How does an antibody grip a surface made mostly of loops, where charged glutamates lie among hydrophobic side chains and stretches of bare backbone? Covering the greasy parts can pay, but any polar group that loses its water needs a new partner. That was the problem posed by this site on 8-oxo-dGTP diphosphatase from Pasteurellaceae.

The target sequence: MDKKIIQVAAGIIRNEFGQIYLTQRLEGQDFAQSLEFPGGKVDAGETPEQALKRELEEEIGIVALNAELYERFQFEYPTKIISFFFYLVNEWIGEPFGREGQEGFWVEQHALDAGQFPPANAKLIHRLLNETHNFI

The starting antibody Fv: VH: EVQLVQSGAEVKKPGSSVKVSCKASGGIFSHSIISWVRQAPGQGLEWMGGILIIYDRTNYAQKFQGRVTITADESTSTAYMELSSLRSEDTAVYYCARLGGPGRSPGTISWGQGTLVTVSS VL: NFMLTQPHSVSESPGKTVTISCTRSSGKISDFAVYWYQQRPGSAPTTVIYRDKYRPSGVPDRFSGSIDSSSNSASLTISGLKTEDEADYYCQSQGNDLIYRVFGGGTKLTVL

A model of the two together, with the target as the first chain:
């Protein structure tokens, strides 16, 4: 039985201070469990980049001005496979906030902890941490 | 840095219209929200409306809805605010301000020098 | 829609510290960036604090901003007051629509 493949686009929104904007789900009441990159499912008839831009305005109220593909991978769950498209967003219009009632946080890139994210994000988090290690 | 230069002072009669220009230099004009803010003599700052230039999308304060029109011309990097049906209480300094450029830089916030509009008979 | 409420005036002696409050009437103050503007008579406003607590280049470090979630307010604090700090100060924030802006009523700071 083949698992359904779902495309998800998410944004790595990084400001001039080296901080990344993350959200935490309020639905399900697991406030301290997992941090998330803002984003969502790619709808029929749109590209992952189009989905990212739509989801960022809907979820956190910003208009992305760029979206550079940073990481692309699949992760297998019990009933589905998610094909992730992570985009680096360095320029946007507006101030991000949780339009859907989610809490939002600016977190230092060098302080990211893979343990605060779902397992699917582990390689992405390690890549982001190695990026800051290599600056100096 | 981004500079905003506004058109000169105007004297208008009640019932007429005024159109104030705001020319931007530096930065990327379409990556801005340009707001129009007025200040009557001895009063505070009052937001009139703004334009998200990249999508030509506007929002107006309820008080001015139906009398204010905000536009932008990307080819000249110039925003405009037109206020119609002028009254004496519209006498004010009108500012343009670049708010909401790229969200990661403090240099995205700048103010024009102001344009005095006097409405008198 | 929401309002930002500031005291009409504050005063303090040179060298002392003053705090100007900015209280949001609805929605969480912490959900939207707060900006502070200084305006001297006859001049356009200038930014002294952006995004709650950051200073633009050229703004002295005696200017600081903060957020108090429990009172749903922002504050501008000016330490080591100088006579040149005498001005009107405005807070500003936004709502759910990214174009929409609200200014506080303004606070006249007198240094004497």
């Amino acid at each position: 039985m083949d698992k359904k493949i779902i495309q998800v686009a998410a944004g790595i929104i990084r400001n001039e201070f080296g901080q990344i904007y993350l959200t935490q789900r309020l639905e399900g009441q697991d406030f301290a469990q997992s941090l998330e990159f803002p984003g969502g499912k790619v709808d029929a008839g749109e590209t992952p980049e189009q989905a990212l831009k739509r989801e960022l305005e809907e979820e956190i109220g910003i208009v992305a001005l760029n979206a550079e593909l940073y990481e692309r991978f699949q992760f297998e769950y019990p009933t589905k496979i998610i094909s992730f498209f992570f985009y680096l967003v360095n320029e946007w219009i507006g101030e991000p906030f949780g339009r859907e009632g989610q809490e939002g946080f600016w977190v230092e890139q060098h302080a990211l902890d893979a343990g605060q994210f779902p397992p699917a994000n582990a390689k992405l988090i390690h890549r982001l941490l190695n990026e800051t290690h290599n600056f100096i | 840095e981004v500079q905003l230069v506004q058109s000169g002072a105007e004297v208008k009669k009640p019932g007429s219209s005024v159109k104030v220009s705001c020319k931007a230099s530096g930065g990327i004009f379409s990556h801005s929200i340009i707001s129009w803010v007025r200040q009557a003599p001895g009063q505070g700052l009052e937001w009139m409306g703004g334009i998200l230039i990249i999508y030509d999308r506007t929002n107006y304060a309820q008080k001015f809805q139906g009398r204010v029109t905000i536009t932008a011309d990307e080819s000249t990097s110039t925003a405009y605010m037109e206020l119609s049906s002028l009254r004496s209480e519209d006498t004010a300094v009108y500012y343009c301000a670049r708010l909401g450029g790229p969200g990661r830089s403090p240099g995205t916030i700048s103010w024009g020098q102001g344009t005095l509009v006097t409405v008198s008979s | 829609n929401f309002m930002l409420t500031q005291p009409h005036s504050v005063s303090e002696s040179p060298g002392k510290t003053v705090t100007i409050s900015c209280t949001r009437s609805s929605g969480k103050i912490s959900d939207f960036a707060v900006y502070w503007y200084q305006q001297r008579p006859g001049s356009a406003p200038t930014t002294v604090i952006y995004r709650d607590k950051y200073r633009p280049s050229g703004v002295p470090d005696r200017f600081s901003g903060s957020i108090d979630s429990s009172s749903n307010s922002a504050s501008l604090t000016i330490s080591g007051l100088k006579t040149e700090d005498e001005a009107d100060y405005y807070c500003q924030s936004q709502g759910n629509d990214l174009i929409y802006r609200v200014f506080g009523g303004g606070t006249k700071l007198t240094v004497l």

Every structure and outcome here reflects a computer prediction of the interface, and none was measured in a lab. Numbering runs sequentially along each chain. Antibody residues are marked VH or VL, and all others belong to the target.

The starting Fv served as the initial lead. The first candidate, VH Arg104→Glu, changed a CDR-H3 arginine that lay against Asn15, Asn90 and Trp92 and hydrogen-bonded to the Asn90 backbone. When evaluated, it badly hurt predicted binding. No reliable binding geometry emerged, perhaps because the new negative charge was repelled by nearby Glu16, Glu91 and Glu95.

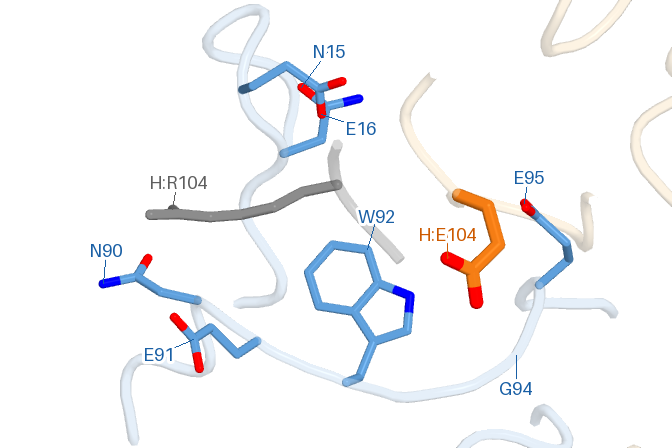
VH Arg104→Glu laid onto the earlier pose near Asn15, Asn90 and Trp92, with the old side chain gray, the new one orange and target residues blue. Throughout, dashed lines are the polar contacts of just the one model drawn; the text follows the consensus of the predictions, so the two can differ.

VH Arg57→Asn replaced the CDR-H2 residue that formed a salt bridge with the target's helical Glu57. Compared with the current lead, it was predicted to reduce affinity sharply. The antibody could no longer be placed with confidence. A short, neutral amide probably lacked both the reach and the charge to hold that glutamate.

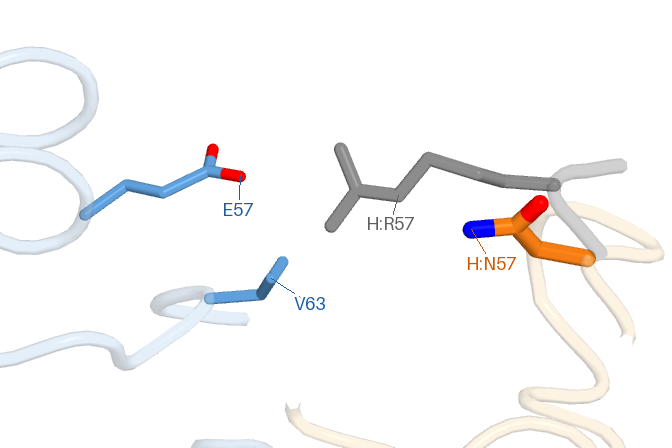
VH Arg57→Asn beside target Glu57 and Val63.

VL Lys28→Val altered another salt bridge partner, the CDR-L1 lysine paired with Glu103. The prediction placed it about level with the current lead, which was retained. Valine made no lasting contact, suggesting that this ion pair added little, as is common when water competes for both charges.

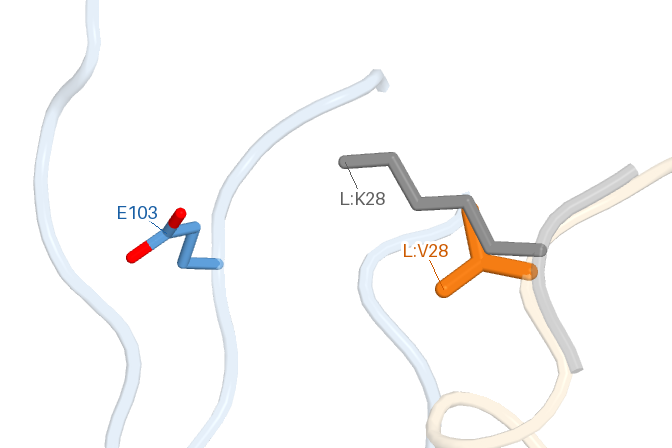
VL Lys28→Val beside target Glu103.

VH Leu52→Lys changed a CDR-H2 leucine resting on Ile93. Introducing it greatly lowered the expected affinity. The model found no convincing complex, plausibly because a charged amine is costly to bury against a hydrophobic patch.

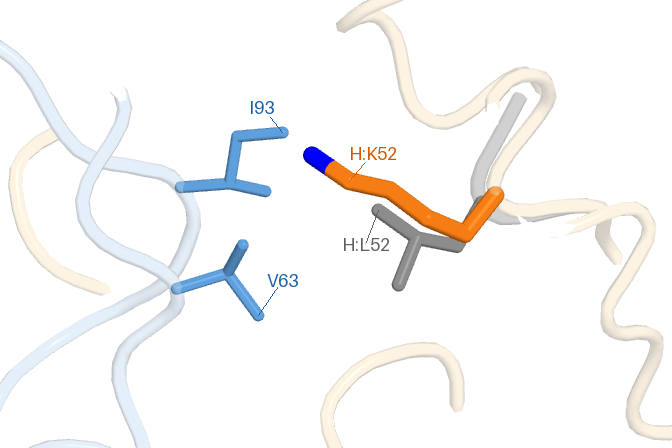
VH Leu52→Lys laid onto the earlier pose near target Val63 and Ile93.

VH Ile33→Leu reshaped a CDR-H1 side chain that also leaned on Ile93. Predicted binding held, and the mutation was not adopted. Leucine kept the contact, while VH Leu52 and VL Leu98 met Val63 and VH Ile54 met Leu65. Hydrophobic character apparently mattered more than exact branching.

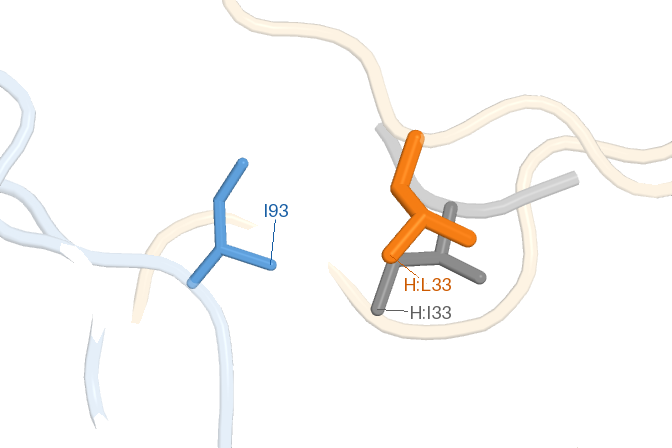
VH Ile33→Leu beside target Ile93.

VH Pro102→Gly replaced a CDR-H3 proline that only grazed Glu91 and Trp92. It helped computed binding, and this candidate became the current lead. Glycine itself had no steady partner, but VH Ser105 gained hydrogen bonds to the Glu16 and Trp92 backbones, and VH His31 bonded to Glu91. Meanwhile, VH Gly103 lost its bond to Trp92, VH Arg104 its packing against Asn90, and VL Tyr35 its bond to Glu95. Removing the rigid ring likely let the loop settle into a better fit.

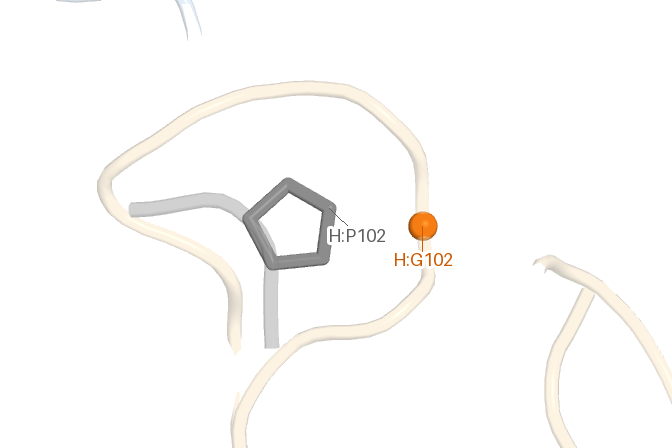
VH Pro102→Gly, with the old binder laid onto the new pose and no target residue near enough to draw.

The next candidate combined VL Asp31→Arg in CDR-L1 with VL Gly95→Trp in CDR-L3. The aspartate had touched Phe97, while the glycine had no regular contact. The pair was predicted to enhance affinity, and both were carried forward. Arginine hydrogen-bonded to the Gly98 backbone and lay against Gly101, whereas tryptophan merely brushed Phe97. Among other shifts, VL Tyr35 regained Glu95, and the recent bonds to Glu91 and Glu16 disappeared. This candidate alone could not divide the credit between its mutations.

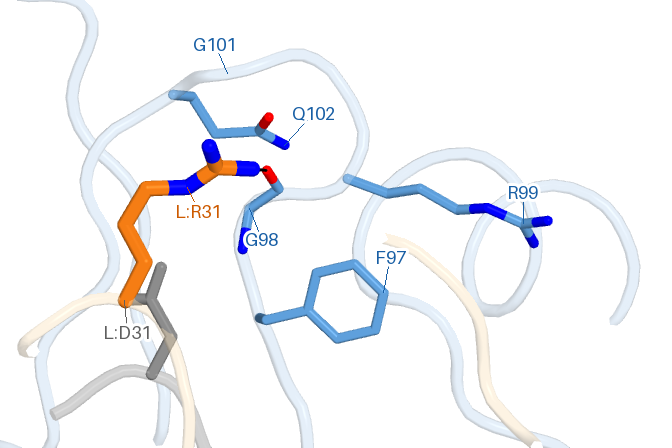
VL Asp31→Arg near target Phe97, Gly98 and Gly101.

VL Tyr35→Ala removed a CDR-L1 ring that both pressed against and hydrogen-bonded to Glu95. The calculation put it level with the current lead, so tyrosine stayed. Alanine lost touch with the target, but a backbone hydrogen bond appeared between VH Gly102 and Trp92 and may have compensated.

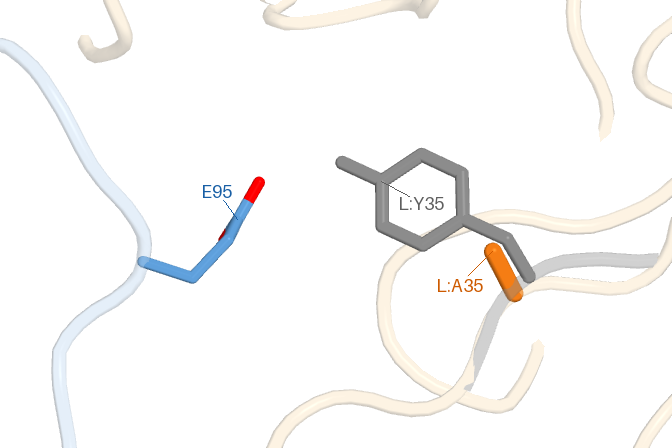
VL Tyr35→Ala beside target Glu95.

VL Lys28→Asn came with VL Tyr54→Val. The lysine had paired with Glu103, and the CDR-L2 tyrosine had touched Phe17 and hydrogen-bonded to Gln19. Introducing both kept modelled affinity about the same, and neither was adopted. Asparagine hydrogen-bonded to Glu103 and valine still reached Phe17, so smaller side chains seemed adequate.

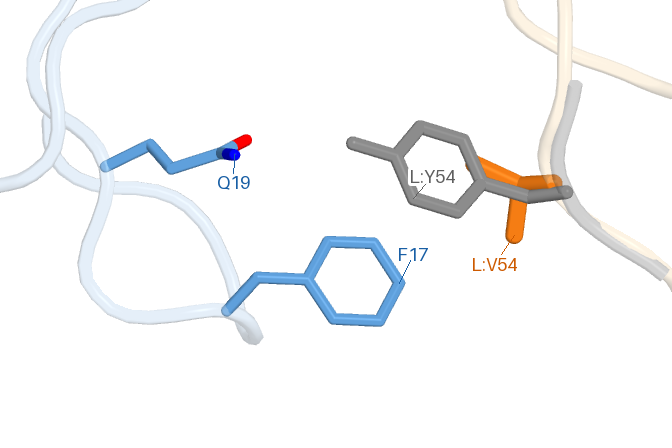
VL Tyr54→Val near target Phe17 and Gln19.

VL Arg31→Asp reverted the arginine that engaged Gly98 and Gly101, leaving VL Trp95 in place. Predicted binding worsened. Aspartate only skimmed Pro96 and Phe97, and despite some new VH contacts, VL Gln94 left Phe97 and VL Leu98 left Ile62. This isolated a contribution from the arginine, probably its ability to reach the backbone and donate a hydrogen bond.

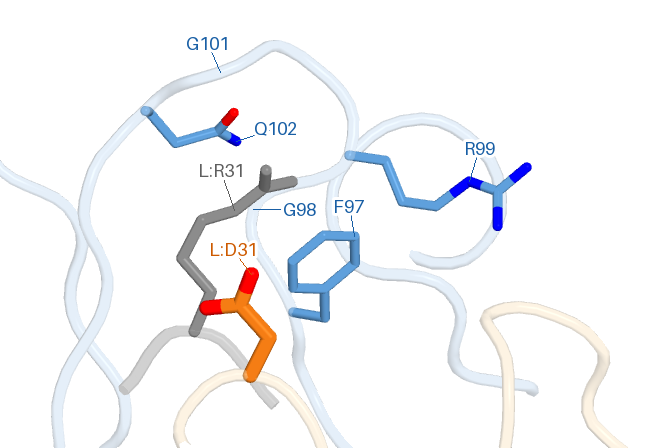
VL Arg31→Asp near target Phe97, Gly98 and Gly101.

VL Arg31→Glu put a longer acid in place of the same partner of Gly98 and Gly101. It too hurt computed binding. Glutamate made only glancing contact with Pro96 and Phe97. Extra length was apparently no remedy, since neither carboxylate could donate the missing hydrogen bond.

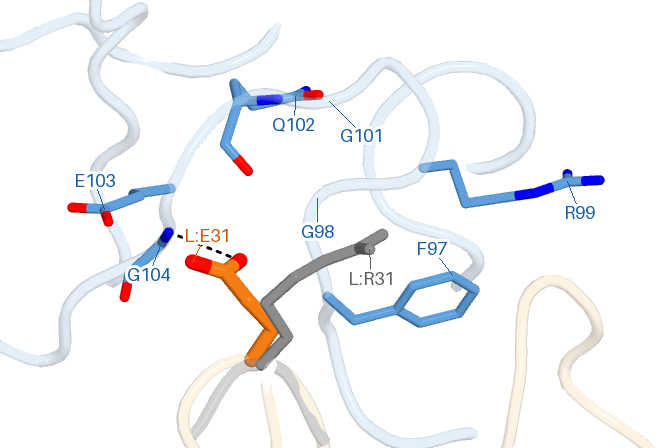
VL Arg31→Glu near target Phe97, Gly98, Gly101 and Glu103.

VL Arg51→Thr and VL Leu98→Arg together changed a CDR-L2 arginine lying against Glu95 and a CDR-L3 leucine covering Gly61 and Ile62. The pair was predicted to reduce affinity severely, leaving no trustworthy pose. Forcing a charge into the leucine's place was one plausible cause, but either mutation could have contributed.

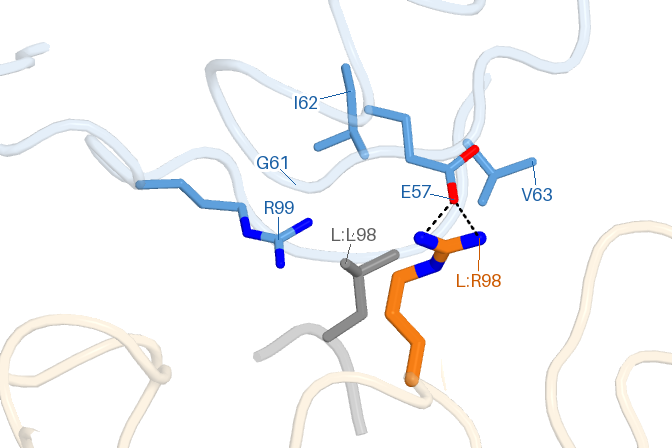
VL Leu98→Arg near target Glu57, Gly61, Ile62 and Arg99.

VH Tyr55→Ile exchanged the CDR-H2 ring that sat on Val63 for a branched side chain. The prediction ranked it below the current lead. Isoleucine made no persistent contact, suggesting that hydrophobicity without the ring's reach was insufficient.

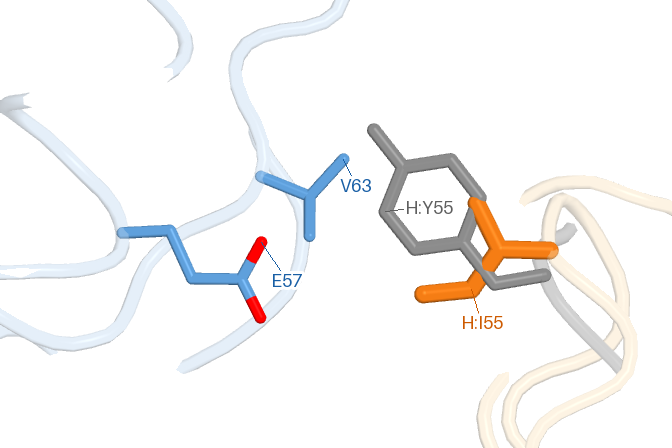
VH Tyr55→Ile near target Glu57 and Val63.

VL Arg51→Gln changed only the arginine resting on Glu95. Introducing it left expected affinity much the same, and the current lead stood. Glutamine scarcely reached Glu95, while VH Gly102 gained a backbone bond to Trp92. Positive charge thus seemed dispensable here. That cast suspicion on VL Leu98→Arg in the earlier pair, although threonine was never tested alone.

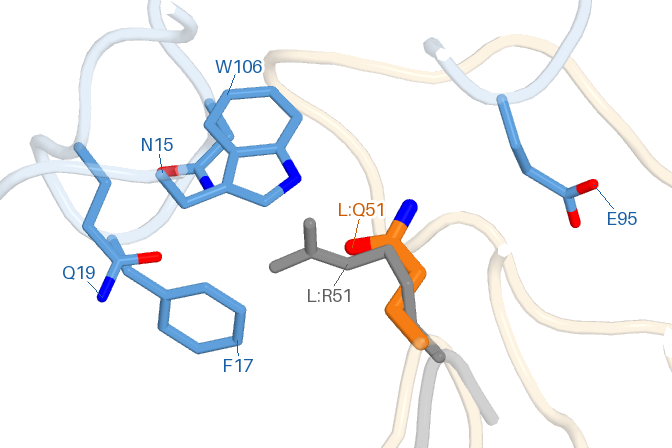
VL Arg51→Gln near target Phe17, Gln19 and Glu95.

VH Arg104→Tyr revisited the CDR-H3 arginine, which by now only brushed Glu16. Predicted binding held, and arginine was kept. Tyrosine lay against Glu16, while VH Ser105 met Glu91 and VH Pro106 met Trp92. The earlier glutamate result may therefore have reflected added negative charge more than lost arginine, though the loop had changed in between.

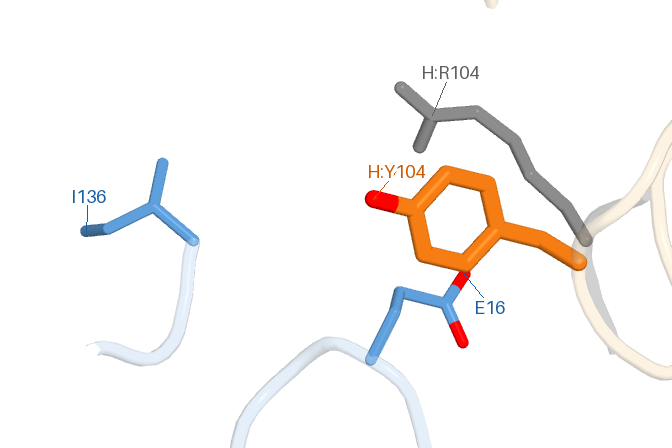
VH Arg104→Tyr near target Glu16 and Ile136.

VH Gly101→Pro placed a ring at a CDR-H3 position with no stable target contact. It helped predicted binding and was adopted. Proline only lightly touched Leu65, Glu91 and Trp92, but VH Gly102 formed a backbone hydrogen bond with Trp92, VH Leu99 reached Gly94, and VH Leu52 reached Val63. Proline probably worked by steadying a useful loop shape.

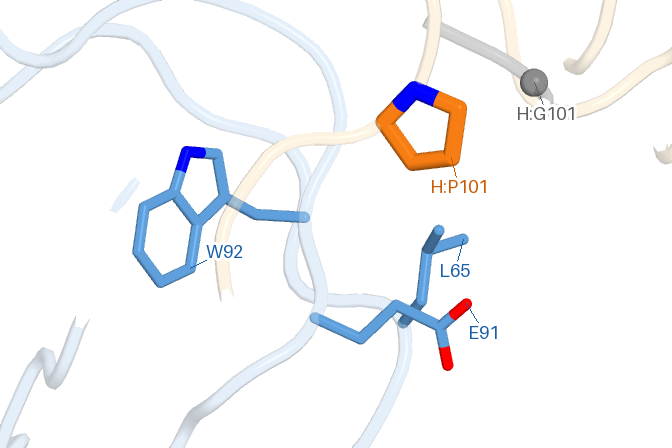
VH Gly101→Pro near target Leu65, Glu91 and Trp92, with the old binder laid onto the new pose.

That candidate was the best overall, carrying VH Gly101→Pro, VH Pro102→Gly, VL Asp31→Arg and VL Gly95→Trp. Its predicted binding ranked far above the start, with a confidently modelled interface.

Its sequence: VH: EVQLVQSGAEVKKPGSSVKVSCKASGGIFSHSIISWVRQAPGQGLEWMGGILIIYDRTNYAQKFQGRVTITADESTSTAYMELSSLRSEDTAVYYCARLGPGGRSPGTISWGQGTLVTVSS VL: NFMLTQPHSVSESPGKTVTISCTRSSGKISRFAVYWYQQRPGSAPTTVIYRDKYRPSGVPDRFSGSIDSSSNSASLTISGLKTEDEADYYCQSQWNDLIYRVFGGGTKLTVL

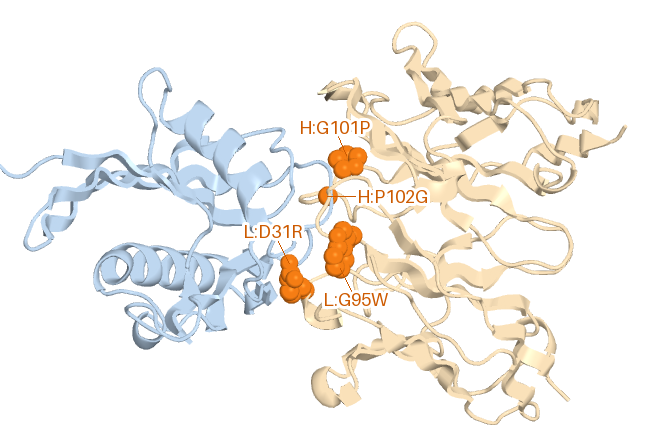
The final complex, with the target pale blue, the binder pale orange and side chains that differ from the start as orange spheres.

Taken together, the predictions favored a hydrophobic cover for Val63 and Ile93: isoleucine or leucine at VH 33, leucine at VH 52 and tyrosine at VH 55. They favored arginine at VH 57 to pair with target Glu57, and at VL 31 to reach the Gly98 backbone. In CDR-H3 they preferred proline at VH 101 followed by glycine at VH 102, whose backbone bonded to that of Trp92.

VL positions 28, 35, 51 and 54 tolerated some change despite their contacts, and the value of VL Trp95 remained unresolved. The predictions argued against acids at VH 104 or VL 31, shorter side chains at VH 55 or VH 57, and a positive charge in place of VH Leu52 or, less certainly, VL Leu98.